# Side-chain replacements in a nanobody against a PD-(D/E)XK endonuclease

The target is the group I intron-associated PD-(D/E)XK endonuclease of *Caldifermentibacillus hisashii*.

Target sequence: MANEAITKGRHAELIAITALLANGWTVMEPTAPDVYDLGITRPGSTEFRRVQVKMARLRHKDGTDWVVVNGTRNNGEYYGTDEIDYFIGVHDGVAYMFKNRGLSEYWCKPSELDERWTRLDASITNLSEAI

Starting nanobody, numbered sequentially along the chain: QVQLAETGGGLVQPGGARTLSCAASESISKFRLMGWYRQAPGKPRELVAEITKSDRTFYGDSLKGRFTISRDNAANTVNLQMNNLAPEDTALYYCNADIKRDGELYSYWGQGTQVTVSS

Structure prediction before any mutation:
Amino acid sequence: MANEAITKGRHAELIAITALLANGWTVMEPTAPDVYDLGITRPGSTEFRRVQVKMARLRHKDGTDWVVVNGTRNNGEYYGTDEIDYFIGVHDGVAYMFKNRGLSEYWCKPSELDERWTRLDASITNLSEAI
Amino acid sequence: QVQLAETGGGLVQPGGARTLSCAASESISKFRLMGWYRQAPGKPRELVAEITKSDRTFYGDSLKGRFTISRDNAANTVNLQMNNLAPEDTALYYCNADIKRDGELYSYWGQGTQVTVSS
């Protein structure tokens, strides 16, 4: 049986891949483990963007629920903005993309996710509009 | 090629106040999210404040309500009012702005402005 943490991490990555494809990105995975989980490009672009996928956590603080994405590596160091371009936080099966700002954590109220982060709709019907 | 320029930094005594201003080379109405972040030596960068296109605001947890972010459309700036400053607020303060164009998210940083609170 696969390790539960490994399975949940891969599941979040597959959600992110599906959402990115539906939004017109070309998606690549490094053959060997690297600082990023995914590489992405737009059709017609030479720019390669590095993505770290994170499973978001729900945290209660000061009477309010928060969706939290950890911006640090396993050793506690944050991802440099020269290493990772985007995070994708997966919350309730939905991928939300935002820029790496070099923060240790990213906090957002559930009601404000679409305003502060970019929701990646996983519906394939968005492909023609993304171009 | 958005350019952001921070002003308003400098030396301040404990308990003092200061307003930082971030001027943008494009209309601030085009940005979906603008904000202030800070980094002290040897510490990770942290959120100070963000303001959305709809003027919703978000603040870093450690600020204890001492800071206020606002939009000034006439001056085309996003401002950070800082009150009751303490030595732990000493940091390089950066302005950041996000814009969504053609389905892609772009992010721009200013050069930063130093705020130093004497101990």

All structures and outcomes below are computed predictions for the binding interface, not measurements.

## Binder position 107 and the CDR2 loop

The first design makes the replacement Ser107→Gly in the binder's CDR3 and is predicted to stabilize the complex. Serine rests against target Lys99, a strand residue, whereas glycine only grazes it. Elsewhere, binder Arg32 comes near the like charge of target Arg101. Neither change explains the gain. This design becomes the parent, the best so far, on which further replacements are made and against which they are judged.

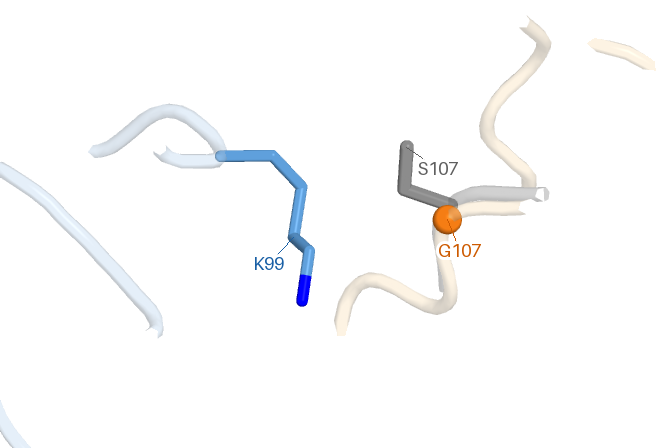
Ser107→Gly beside target Lys99, with the old side chain in gray, the new one in orange and target residues in blue. Here and below, any dashes link polar atoms that lie close in one sampled model; the description keeps to bonds found in a majority of the models.

At the same position, Gly107→Asp ranks worse. Aspartate reaches target Lys99 and forms a salt bridge, and binder Arg45 gains a hydrogen bond to the backbone of target Arg101. These contacts look favorable and do not account for the loss, although the cost of stripping water from charged groups can cancel the benefit of pairing them. Gly107 stays.

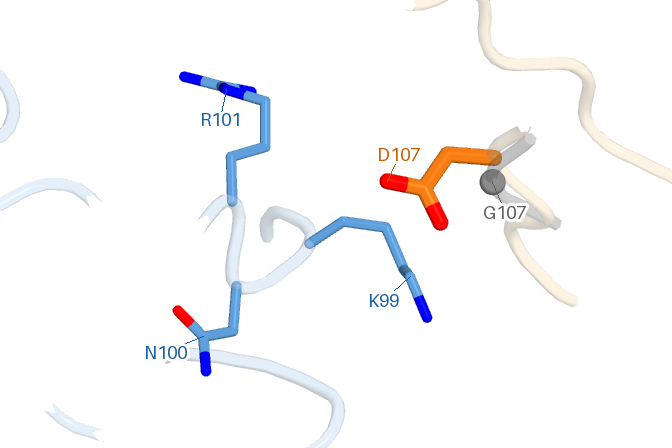
Gly107→Asp with target Lys99, Asn100 and Arg101.

In CDR2, Arg56→Lys leaves the ranking essentially unchanged. Arginine lies against Glu112 and Glu115 of a target helix and forms salt bridges with both. Lysine keeps the bridge to Glu115 and still touches Glu112, which suggests that the full reach of the guanidinium group is dispensable here. The parent retains arginine.

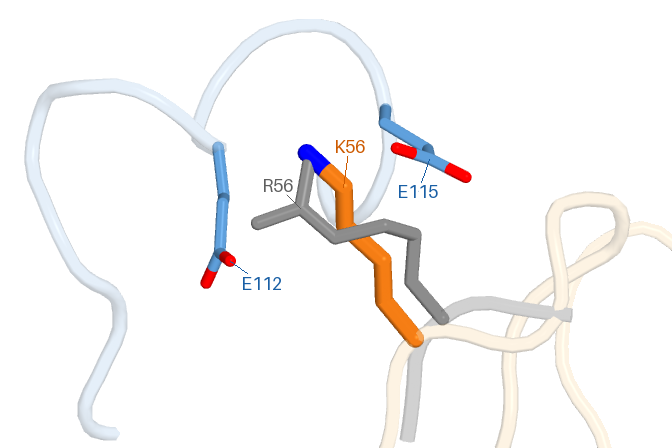
Arg56→Lys with target Glu112 and Glu115.

## CDR2 and CDR3 together

The next design combines Ser54→Lys, Gly103→Ala and Leu105→Ile, and is favored by the calculation. In CDR2, Lys54 gives up the serine's hydrogen bond to target Glu115 and lies against that residue instead. In CDR3, Ala103 trades the glycine's backbone hydrogen bond to target Arg42 for contact with target Trp25.

Binder Ile105, like leucine, holds target Tyr86 through a backbone hydrogen bond and sits against Tyr86 and Lys99, but its other partner shifts from Phe98 to Met97. Binder Arg45 also gains the hydrogen bond to the target Arg101 backbone. Better nonpolar contact may contribute, though no single replacement can be credited. All three enter the parent.

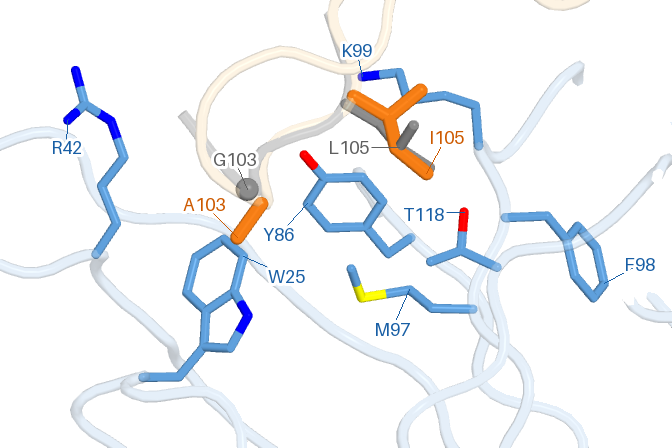
Leu105→Ile and Gly103→Ala among target Trp25, Arg42, Tyr86, Met97, Phe98, Lys99 and Thr118.

Together, Phe58→Tyr, Asp98→Asn and Ile105→Pro are predicted to destabilize the complex severely. The variant has no reliable modelled binding mode, so only the parent's contacts can guide interpretation. There, binder Phe58 lies against target Glu112 and Arg116, binder Asp98 forms a salt bridge with target Arg101, and binder Ile105 sits on the target strands.

Asparagine removes the charge needed for that bridge, tyrosine adds a hydroxyl to accommodate, and proline restricts the backbone and lacks an amide hydrogen to donate. Any of these could be responsible, and none is kept.

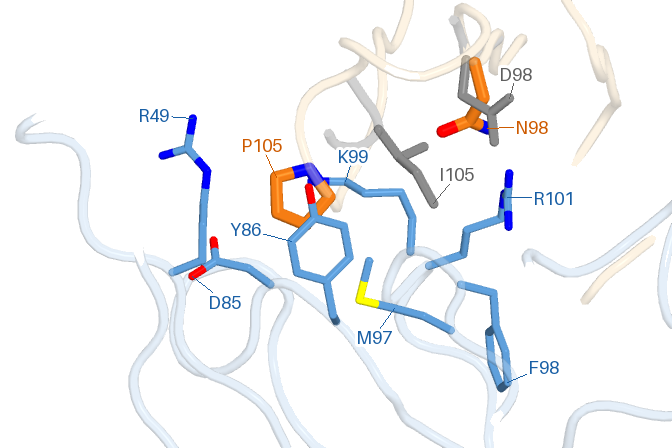
Ile105→Pro and Asp98→Asn laid onto the parent's pose, with target Arg49, Asp85, Tyr86, Met97, Phe98, Lys99 and Arg101.

A design carrying Thr52→His, Asn96→Glu and Ile105→Val ranks far worse than the parent. Binder His52 touches target Arg116 but loses the threonine's hydrogen bond and contact with Glu115. Nearby, binder Lys54 and Arg56 lose their close contacts with target Glu115 and Glu112, respectively. Binder Glu96 turns a hydrogen bond with target Arg101 into a salt bridge.

The shorter Val105 keeps the backbone bond to target Tyr86 and the contact with Lys99, but no longer fills the space against Tyr86 and Met97. Losses in both loops plausibly outweigh the new charge pair, although their shares cannot be separated. The design is set aside.

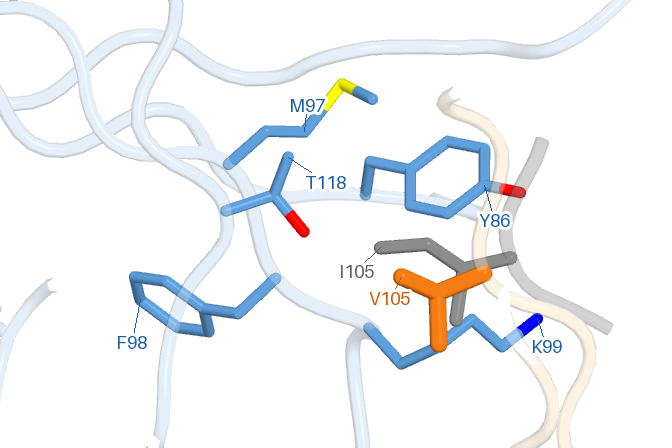
Ile105→Val with target Tyr86, Met97, Phe98, Lys99 and Thr118.

## CDR3 along the target strands

Tyr106→Met makes little difference to the calculation. Both side chains merely brush target Arg49, so the aromatic ring appears to offer little to the interface. Tyrosine remains in the parent.

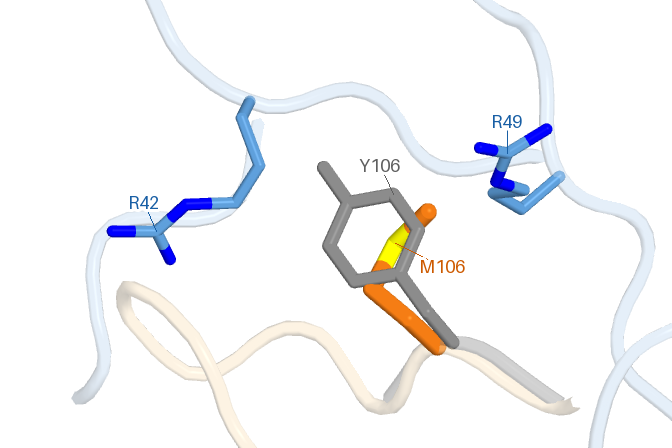
Tyr106→Met near target Arg42 and Arg49.

With Gly107→Ala, the design ranks level with the parent. The added methyl group restores contact with target Lys99, but to no evident benefit. Alanine's success in matching glycine suggests that the position does not strictly need glycine's backbone freedom. The replacement is not carried forward.

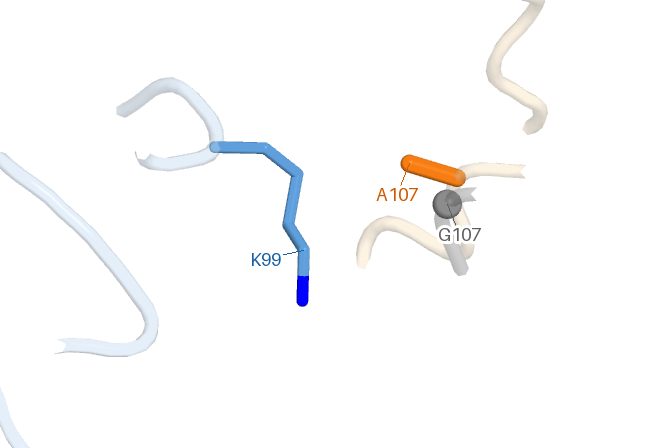
Gly107→Ala beside target Lys99.

Ile105→Arg is expected to reduce affinity sharply, and the prediction no longer settles on a trustworthy arrangement of the two proteins. In the parent, isoleucine lies against target Tyr86, Met97 and Lys99 while its backbone bonds to Tyr86. Arginine would bring a long, positively charged side chain into a largely nonpolar site next to a lysine.

Because this replacement is made alone, it shows that the position is sensitive in its own right. A preference for a nonpolar side chain about the size of leucine or isoleucine would also fit the designs containing proline and valine. Ile105 is retained.

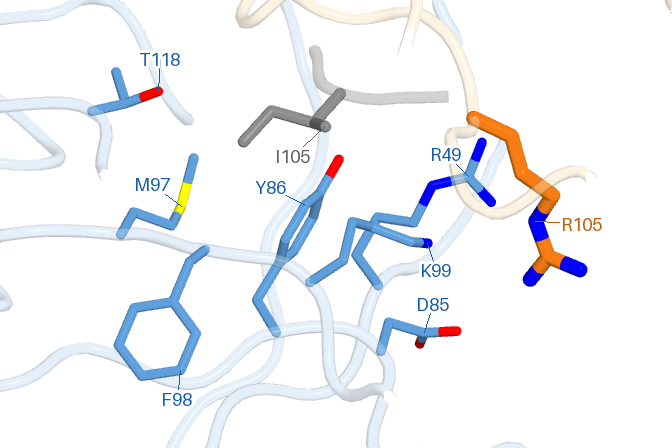
Ile105→Arg laid onto the parent's pose, with target Arg49, Asp85, Tyr86, Met97, Phe98, Lys99 and Thr118.

The combination of Leu33→Ile, Ala103→Val and Tyr106→Ile is neither favored nor disfavored. In CDR1, Ile33 rests against target Arg116, where leucine only skims Arg116 and Arg101. Binder Val103 extends the alanine's contact with target Trp25 to Asn23 and Arg42, while binder Ile106 loses the faint contact with target Arg49. The added contacts yield no net gain in this combination, and the parent stands.

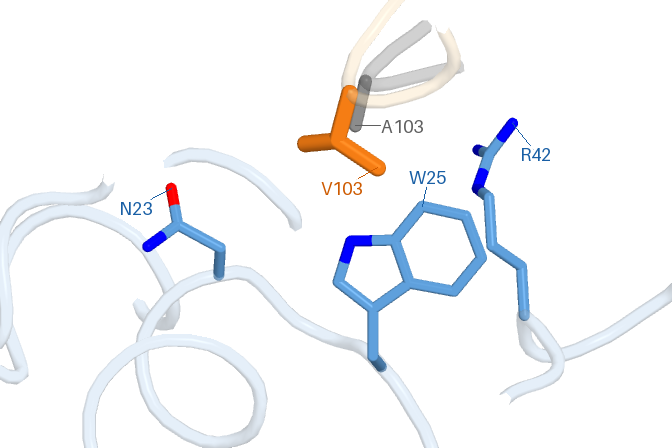
Ala103→Val with target Asn23, Trp25 and Arg42.

## Around the target helix and the CDR3 tip

The CDR2 replacement Phe58→Ile is expected to enhance affinity. Phenylalanine lies against target Glu112 and Arg116. Isoleucine keeps Arg116 but exchanges the glutamate for Trp66, an aromatic residue on a target strand and arguably a better partner for a nonpolar side chain.

The surroundings adjust as well. Binder Glu50 gains a salt bridge with target Arg101, and binder Thr52 comes against target Arg116. Binder Arg32 moves away from the like charge of target Arg101 and hydrogen-bonds to Thr118, giving up its bonds to the backbone of Glu115 and Arg116. The benefit may therefore come partly from a reseating of the interface around the smaller side chain. This design becomes the parent.

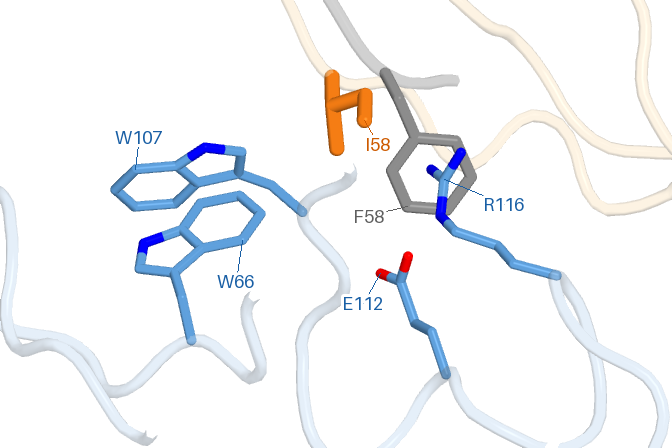
Phe58→Ile with target Trp66, Trp107, Glu112 and Arg116.

Asp102→Gly, in CDR3, has no appreciable effect on the ranking. The aspartate is only marginally in contact with target Arg42, and glycine has no persistent partner. Binder Ala103 gains contact with target Trp25 and binder Glu104 a hydrogen bond to target Tyr86, while binder Ile105 loses the contact it has with target Phe98 in this parent. These small shifts appear to balance, and Asp102 stays.

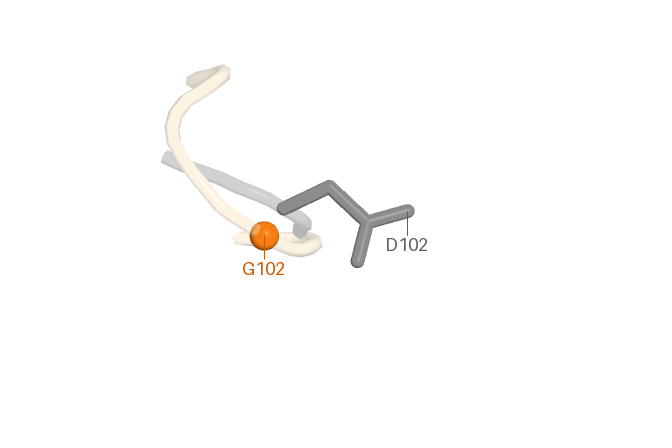
Asp102→Gly, with no target residue near enough to be drawn.

A design with Lys30→Arg, Lys53→Arg and Gly107→Asp ranks about the same as the parent. Neither side chain at binder position 30 engages the target consistently, and Arg53 just reaches target Glu115, which lysine does not. Binder Asp107 again forms a salt bridge with target Lys99. Meanwhile, binder Arg56 and Ile105 lose their close contacts with target Glu115 and Met97, respectively. The new charge pair comes with no overall advantage, and none of the replacements is adopted.

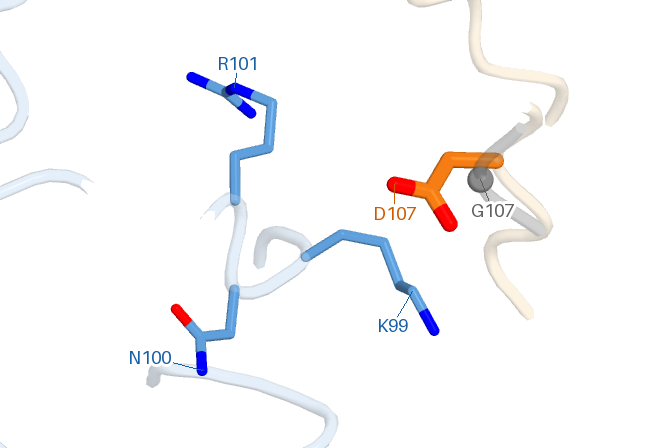
Gly107→Asp with target Lys99, Asn100 and Arg101.

On the current parent, Arg56→Lys is neutral in the calculation. Lysine preserves the contact with target Glu112 and a backbone hydrogen bond to Arg116, but loses both the contact and the salt bridge with Glu115. Binder Arg32 regains a hydrogen bond to the target Arg116 backbone. Either basic residue thus seems acceptable at position 56, and no particular salt bridge there looks essential. Arginine is kept.

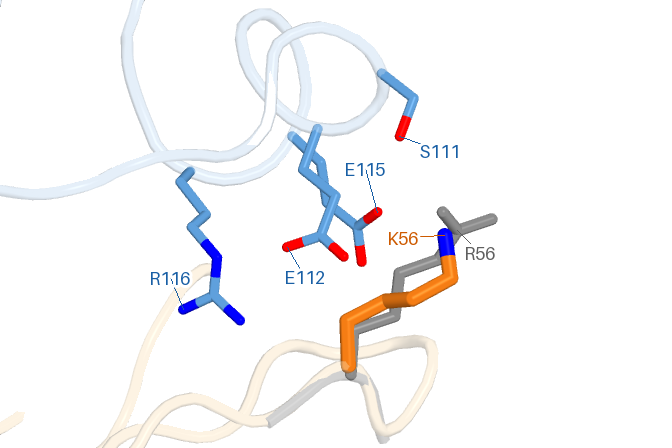
Arg56→Lys with target Ser111, Glu112, Glu115 and Arg116.

Thr52→Phe is disfavored by the calculation. Threonine hydrogen-bonds to target Glu115 and fits against Glu115 and Arg116. The phenyl ring also reaches Glu112, but cannot make the hydrogen bond. Binder Lys54 and Arg56 both lose close contact with target Glu115, and Arg56 loses its backbone bond to Arg116.

The design containing His52 shows a similar pattern, which suggests that a ring at this position crowds its neighbors away from the helix while sacrificing a useful hydroxyl. Thr52 remains.

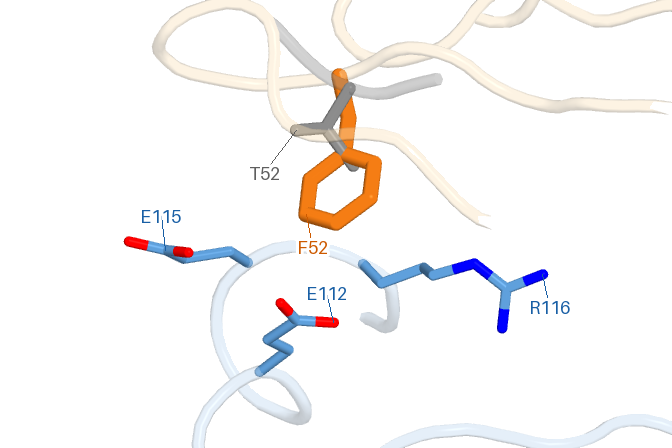
Thr52→Phe with target Glu112, Glu115 and Arg116.

## The edges of CDR2 and CDR3

Replacing three binder residues, Lys54→Arg, Arg101→Val and Asp102→Asn, produces no clear change in predicted stability. Arg54 lies against target Glu115 just as lysine does. Binder position 101 makes no lasting target contact with either side chain, and Asn102 loses the aspartate's glancing contact with target Arg42. Binder Ala103 gains contact with target Trp25. A conservative exchange and two peripheral ones seem to leave the interface much as it was, and the parent is unchanged.

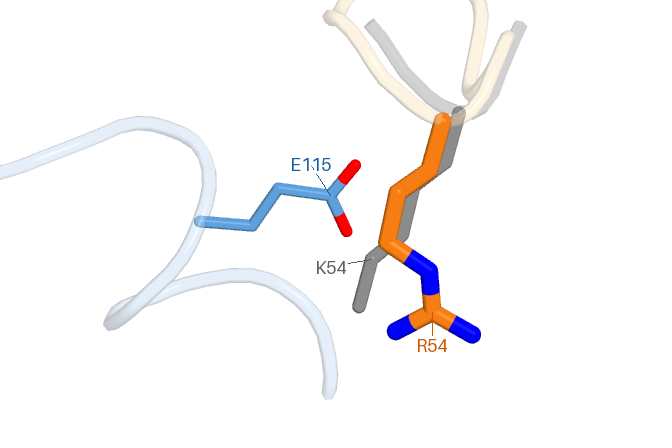
Lys54→Arg beside target Glu115.

For Lys100→Ser in CDR3, the ranking holds steady. Lysine rests against target Thr118, which the shorter serine scarcely reaches. Binder Leu33 gains contact with target Arg116, while binder Thr52 loses it and binder Arg56 loses its backbone bond to the same residue. Binder Ala103 also moves off target Arg42. The lysine's contact appears to matter little, but serine offers no advantage and is not adopted.

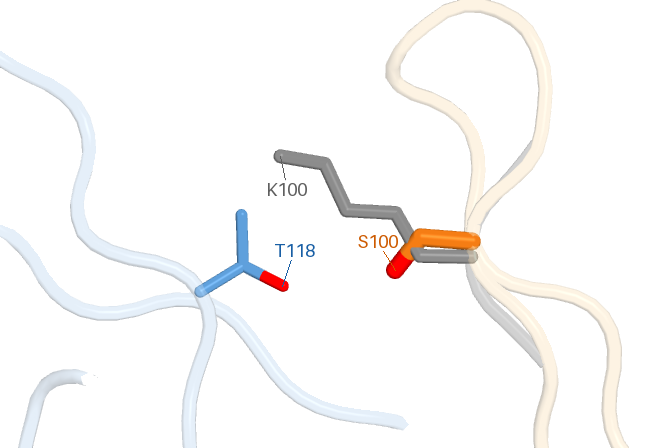
Lys100→Ser beside target Thr118.

Made alone on the current parent, Gly107→Asp ranks neither better nor worse. Aspartate once more lies against target Lys99 and forms the salt bridge that glycine cannot. The replacement is disfavored on an earlier parent and neutral here, so its cost appears to depend on the surrounding sequence, but in neither setting does the bridge bring a gain. Glycine stays.

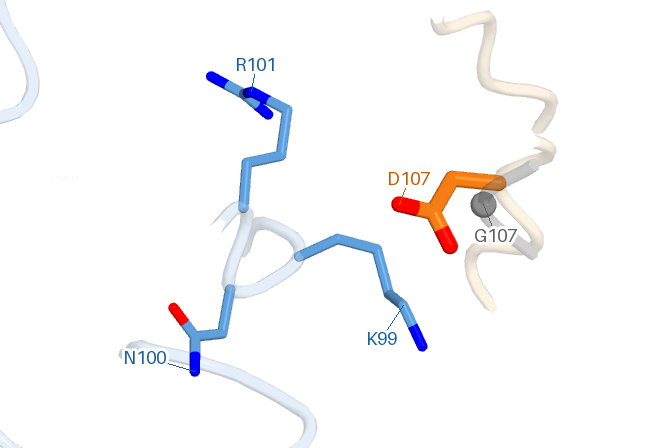
Gly107→Asp with target Lys99, Asn100 and Arg101.

## The resulting complex

The best design overall is the one that introduces Phe58→Ile. It also carries Ser54→Lys, Gly103→Ala, Leu105→Ile and Ser107→Gly. It ranks far better than the starting nanobody, and its interface is predicted with confidence.

Final sequence: QVQLAETGGGLVQPGGARTLSCAASESISKFRLMGWYRQAPGKPRELVAEITKKDRTIYGDSLKGRFTISRDNAANTVNLQMNNLAPEDTALYYCNADIKRDAEIYGYWGQGTQVTVSS

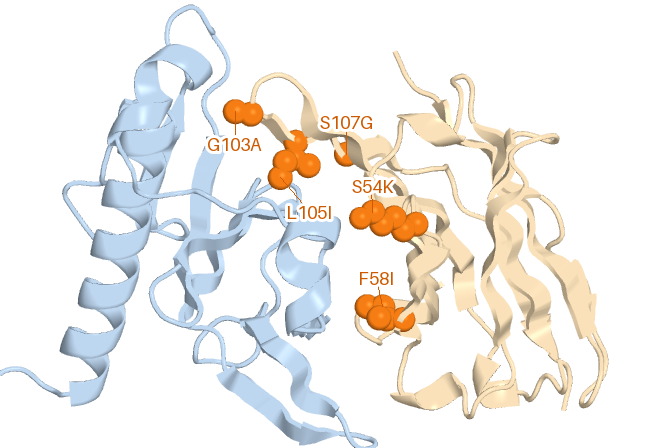
The whole final complex, with the target in pale blue, the binder in pale orange and the side chains that differ from the start as orange spheres.

## What the target asks of a binder

The predictions favor branched nonpolar side chains at two sites. Binder Ile105 lies against target Tyr86, Met97, Phe98 and Lys99, with a backbone hydrogen bond to Tyr86. Arginine there is strongly disfavored, and proline and valine are suspect, though each appears only alongside other replacements. At binder position 58, isoleucine is preferred to phenylalanine and meets target Trp66 and Arg116.

Against the acidic face of the target helix, at Glu112 and Glu115, the calculations favor a small hydrogen-bonding residue, Thr52, rather than a bulky ring. Either lysine or arginine is accommodated at binder positions 54 and 56.

Target Arg101 is held by binder Tyr37, Arg45, Glu50 and Trp109. Other modelled contacts pair binder Glu50 with target Arg116, binder Asp61 with target Lys61, binder Glu104 with target Trp25 and Arg49, and binder Arg32 with target Trp117 and Thr118. These binder residues are never replaced, so their importance is inferred from structure alone.

At binder position 107 the predictions favor glycine, with alanine about equal, and they give no reward for an aspartate facing target Lys99. Position 103 accepts alanine or valine, and positions 30, 33, 53, 100 to 102 and 106 tolerate the replacements tried, several only in combination. Overall, the predictions favor a close nonpolar fit at positions 58 and 105 and an uncrowded hydrogen bond at position 52 over additional bulk or extra salt bridges.